# Fitting an antibody to the copper chaperone CopZ

The surface this antibody covers on CopZ, a bacterial copper chaperone, spans two helices and their neighboring loops. It mixes acidic side chains with lysines, small residues and exposed backbone.

Target: MATVTLKVEGMSCNHCKEAVEGSLKKLPGVKSAVVDLDAKTATVTYEEGAVSVDQMKKAVEDQGYDVV

Starting antibody Fv: VH: QVQLVQSGAEVKKPGSSVKVSCKASGYTSKILRIHWVRQAPGQGLEWIGYIRTRYGDTEYNQNFKDKATITADESTNTAYMELSSLRSEDTAFYFCARFFHQGLYWGQGTTVTVSS VL: DIQLTQSPSSLSASVGDRVTMSCKSSQSLKYNGNKGNALAWYQQKPGKAPKLLIYWVDNLESGVPSRFSGSGSGTDFTLTISSLQPEDIATYYCHQHVSGHTFGGGTKLEIK

Numbering runs sequentially along each chain. All structures and outcomes here are computed predictions, with no assay behind them. Each variant is compared with its parent, the best design so far.

## 1. Heavy-chain F100L and Q102F, light-chain N34V

Do these substitutions leave binding better or worse?

Prediction: Worse, so the parent stays.

In the parent, heavy-chain F100 rests against target E9, G10 and D66. Heavy-chain Q102 hydrogen-bonds to target Q63 and Y65, and light-chain N34 to target H15's backbone. Nonpolar side chains cannot make those bonds, but the variant's placement is too uncertain to explain the decline.

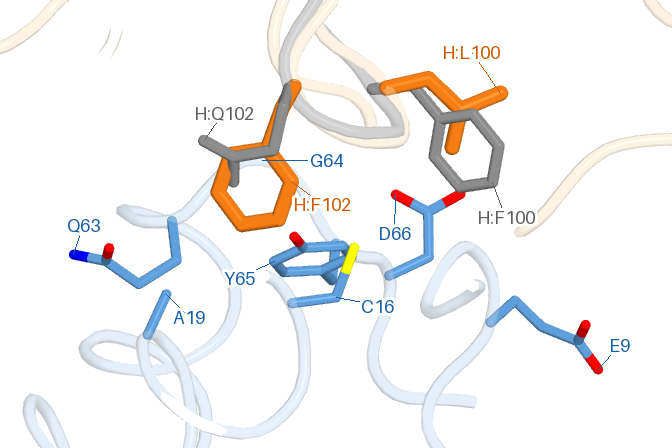
Heavy-chain Q102F and F100L overlaid on the parent's pose, with old side chains gray, new ones orange, and target residues including E9, Q63, Y65 and D66 blue. The close-ups each come from a single predicted structure, whose polar contacts are dashed; only those that persist from model to model count as bonds in the text.

## 2. Light-chain Y31D and K35N

Would this pair mature affinity?

Prediction: No, modelled affinity stays about flat, and the parent remains.

D31 gives up the tyrosine's hydrogen bond and packing with target Q63, while N35 loses a glancing touch on target E18. The contacts don't explain why this costs so little.

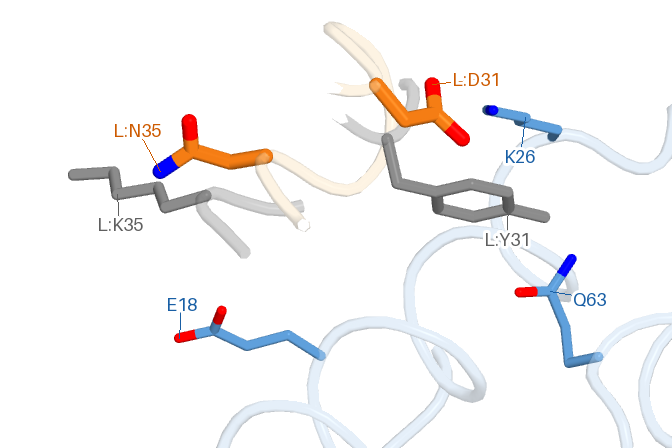
Light-chain Y31D and K35N with target E18, K26 and Q63.

## 3. Heavy-chain Y55W, light-chain N34S

Are these changes likely to hurt the interaction?

Prediction: No, they should help, and both carry forward.

Heavy-chain W55 keeps the tyrosine's contacts with target K58 and E61, and its larger ring also reaches D54. Light-chain S34 trades a hydrogen bond to target H15's backbone for one to E18. Either substitution could supply the gain.

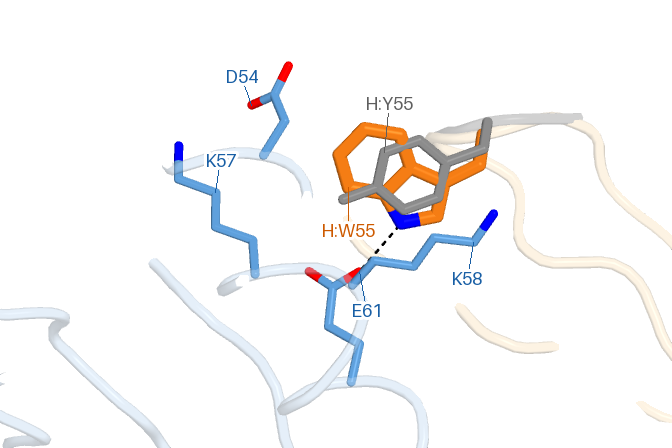
Heavy-chain Y55W with target D54, K57, K58 and E61.

## 4. Light-chain G33F

Does this variant bind better or worse than its parent?

Prediction: Better. It becomes the parent.

Glycine only grazes the helix. Phenylalanine lies against target A19, G22, S23, K26 and Q63, and its backbone hydrogen-bonds to that of A19. The small target residues probably leave room for a ring to settle close and bury more surface.

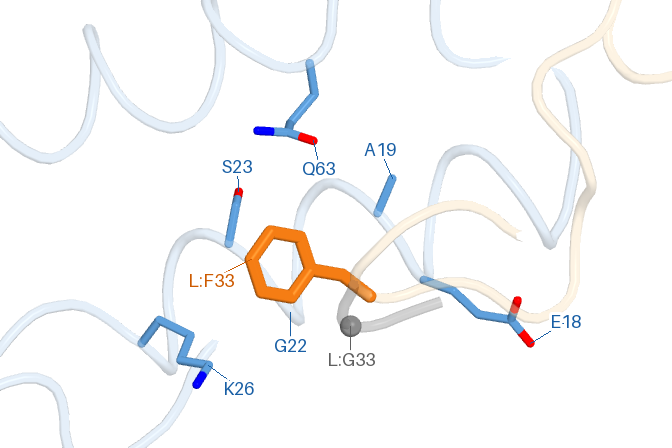
Light-chain G33F with target A19, G22, S23, K26 and Q63.

## 5. Light-chain Y31T and F33P

Would these count as affinity-maturing substitutions?

Prediction: No, they erode computed affinity and are dropped.

T31 loses the tyrosine's hold on target A19 and Q63. P33 still meets target A19 and G22, but no longer S23, K26 or Q63. The backbone hydrogen bond also disappears, consistent with proline's lack of an amide hydrogen.

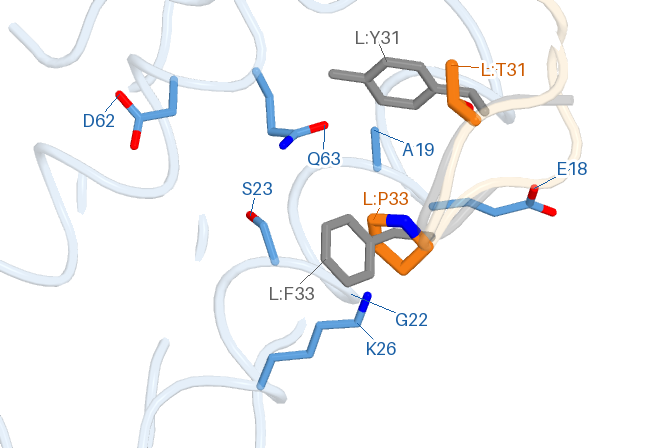
Light-chain F33P and Y31T with target A19, G22, S23, K26 and Q63.

## 6. Light-chain S34R and K35L

Is this pair likely to weaken binding?

Prediction: Yes, by a large margin. The parent stays.

S34 hydrogen-bonds to target H15 and E18, and K35's backbone to target E18. The replacements lose these bonds: R34 keeps only packing with target A19, and L35 hardly reaches the helix. Despite its charge, the arginine forms no salt bridge with target E18.

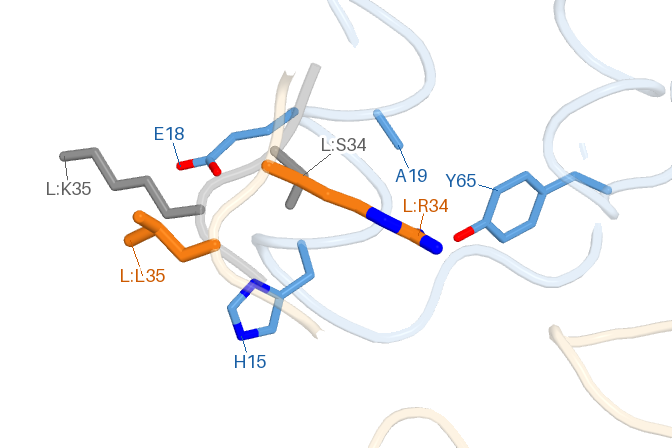
Light-chain S34R and K35L with target H15, E18, A19 and Y65.

## 7. Heavy-chain L32R and R33N, light-chain Y31D

Is binding better or worse with this trio?

Prediction: Better, and all three are kept.

Heavy-chain R32 turns packing against target E61 into a salt bridge, while N33 hydrogen-bonds to target D62, whose backbone the old arginine held. Light-chain D31 leaves target A19 and Q63 to pair with K26, a bridge absent in variant 2. Charge matching plausibly helps, though it seems to depend on context.

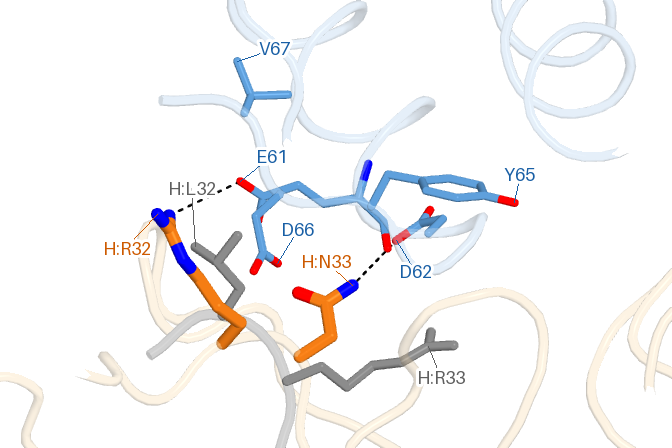
Heavy-chain L32R and R33N with target E61, D62 and D66.

## 8. Heavy-chain F99P, light-chain G36L

Does this combination mature affinity?

Prediction: Yes, expected affinity rises, giving a new parent.

Heavy-chain P99 keeps target G64 but releases D62 and Q63. Light-chain L36 puts a nonpolar side chain against target H15 and A19, where glycine merely brushed E18. Heavy-chain R32 also gains a salt bridge to target D66. New packing and a stiffer loop may both contribute.

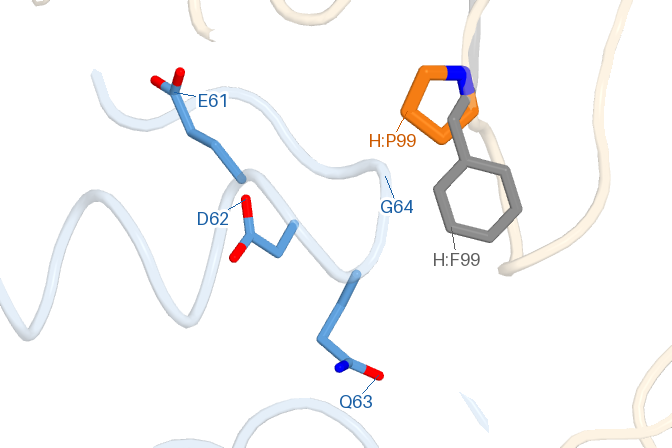
Heavy-chain F99P with target E61, D62, Q63 and G64.

## 9. Heavy-chain F100L and G103A, light-chain V98N

Should we expect these to hurt the interaction?

Prediction: No, they should improve it. All three carry forward.

Heavy-chain residue 100 shifts from target G10 to Y65, and heavy-chain H101 gains hydrogen bonds to target Y65 and the Q63 backbone. The other substituted positions make no lasting target contact, so any effect is probably indirect. F100L also appeared in variant 1, with different companions and the opposite outcome.

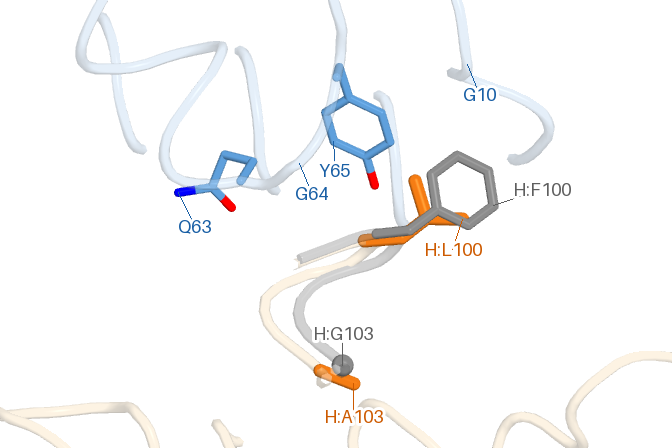
Heavy-chain F100L and G103A with target G10, Q63, G64 and Y65.

## 10. Heavy-chain L100M, light-chain N59L

Do these leave binding stronger or weaker?

Prediction: Neither; it looks about equal, and the parent stays.

Heavy-chain M100 keeps target Y65 and adds G64. Light-chain L59 replaces a hydrogen bond to target H15 with packing. These exchanges may be minor, or may cancel.

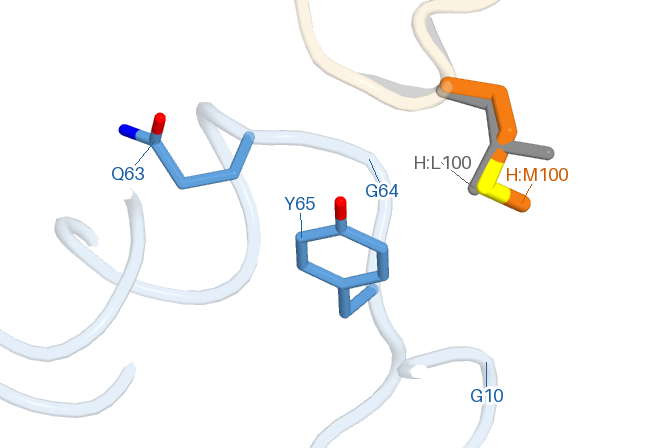
Heavy-chain L100M with target G10, Q63, G64 and Y65.

## 11. Light-chain F33Y

Would this substitution mature affinity?

Prediction: No, computed affinity is about level, so F33 remains.

Both rings lie against target G22, K25 and K26. Tyrosine's hydroxyl finds no hydrogen-bond partner on the target, suggesting that the ring does the work.

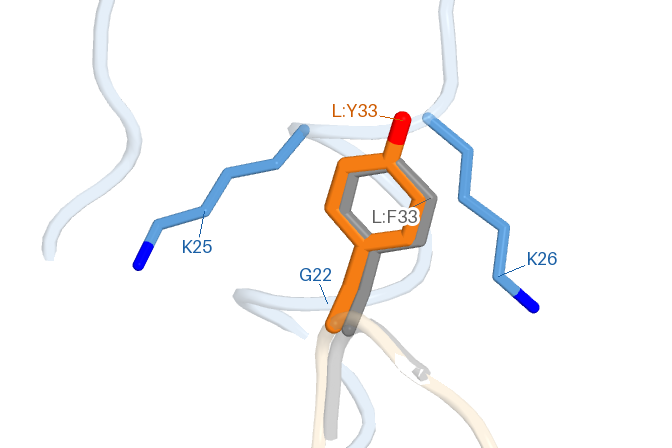
Light-chain F33Y with target G22, K25 and K26.

## 12. Light-chain S34A, D58A and N59M

Is this set likely to harm binding?

Prediction: Yes, it likely does, and it is set aside.

Residue 34 only skims the target before and after, and residue 58 has no stable contact. M59 swaps the hydrogen bond to target H15 for packing, but a similar swap was tolerated in variant 10. Indirect effects may matter, since heavy-chain H101 loses its bond to target Y65.

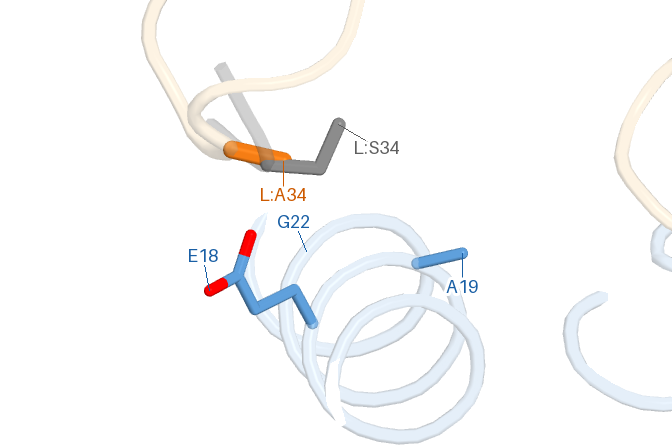
Light-chain S34A with target E18, A19 and G22.

## 13. Light-chain L36F and D58I

With this pair, does the antibody hold the target more or less tightly than its parent does?

Prediction: Less tightly. Neither substitution is kept.

F36 retains target H15 and A19 and adds E18, while I58, like the aspartate, stays off the interface. Light-chain W56 loses its packing with target C16. The bulkier ring may disturb its neighbors, or light-chain D58 may support its loop, since both variants replacing it decline.

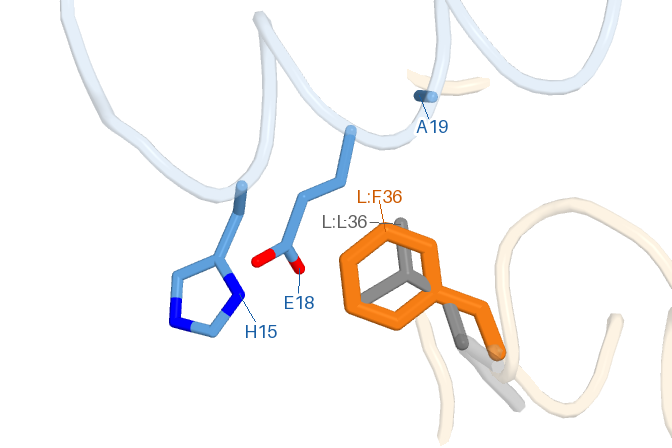
Light-chain L36F with target H15, E18 and A19.

## 14. Heavy-chain W55D and P99L, light-chain D31Q

Would these changes be affinity-maturing?

Prediction: No, modelled affinity falls sharply. The parent stays.

Heavy-chain D55 bridges to target K58 but gives up tryptophan's broad packing across target D54, K57, K58 and E61. Heavy-chain D57 meanwhile loses its own bridge to that lysine. Light-chain Q31 forfeits the charge pair with target K26, while heavy-chain L99 still touches target G64. Lost packing and lost charge pairing probably both count.

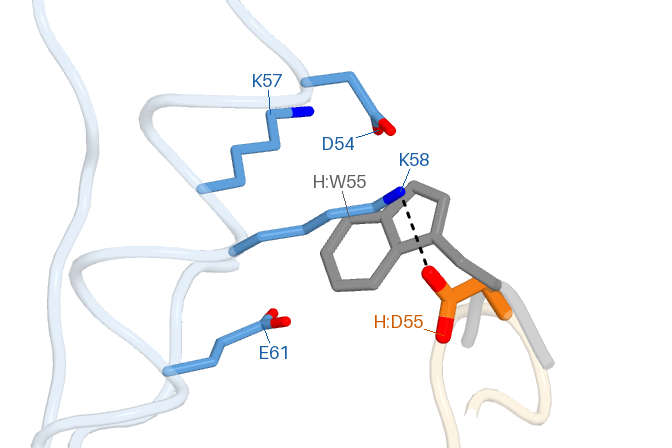
Heavy-chain W55D with target D54, K57, K58 and E61.

## 15. Heavy-chain R54N, light-chain L36A and N59R

Are these substitutions likely to hurt the interaction?

Prediction: Yes, severely. None is kept.

Heavy-chain N54 reduces a salt bridge with target E61 to a hydrogen bond and no longer reaches target V67's backbone. Light-chain A36 gains a backbone bond to target E18 but sheds packing with H15 and A19. Light-chain R59 loses the bond to target H15 and only grazes C13. Any of these losses could contribute.

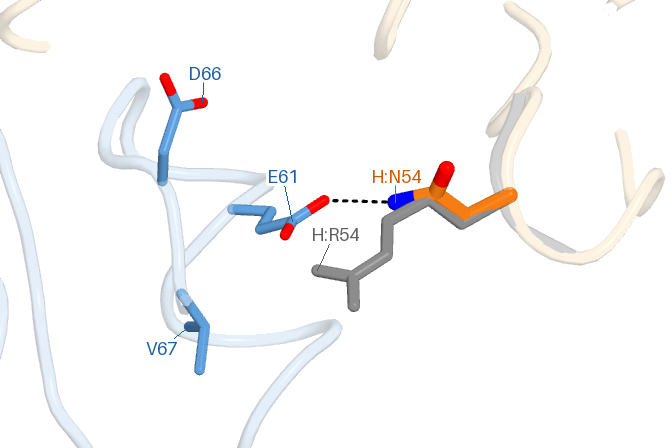
Heavy-chain R54N with target E61, D66 and V67.

## What CopZ wants from a binder

The best design is variant 9, predicted to bind far better than the start, with a confidently modelled interface. It carries heavy-chain L32R, R33N, Y55W, F99P, F100L and G103A, plus light-chain Y31D, G33F, N34S, G36L and V98N.

Final design: VH: QVQLVQSGAEVKKPGSSVKVSCKASGYTSKIRNIHWVRQAPGQGLEWIGYIRTRWGDTEYNQNFKDKATITADESTNTAYMELSSLRSEDTAFYFCARPLHQALYWGQGTTVTVSS VL: DIQLTQSPSSLSASVGDRVTMSCKSSQSLKDNFSKLNALAWYQQKPGKAPKLLIYWVDNLESGVPSRFSGSGSGTDFTLTISSLQPEDIATYYCHQHNSGHTFGGGTKLEIK

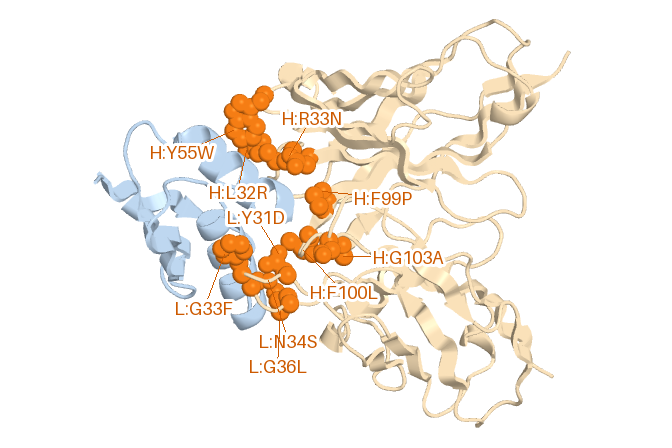
The final complex, with the target pale blue, the binder pale orange and side chains that differ from the start as orange spheres.

The predictions favor matched charges: heavy-chain R32, R52 and R54 against the target's acidic E61, D62 and D66, and aspartates at heavy-chain 57 and light-chain 31 against target K58 and K26. Along the target's Q63 to Y65 stretch, they favor nonpolar packing from heavy-chain 99 and 100, with hydrogen bonds from heavy-chain H101 and Q102.

They also favor covering the helices. The clearest case, tested alone, is an aromatic ring at light-chain 33 over target G22. Tryptophan at heavy-chain 55 and leucine at light-chain 36, which shares target H15 and A19 with light-chain W56, fit the theme, though both arrived with other substitutions.

The predictions disfavor combinations that shrink these packing residues, remove established salt bridges, or put arginine and leucine at light-chain 34 and 35 at the expense of that loop's hydrogen bonds.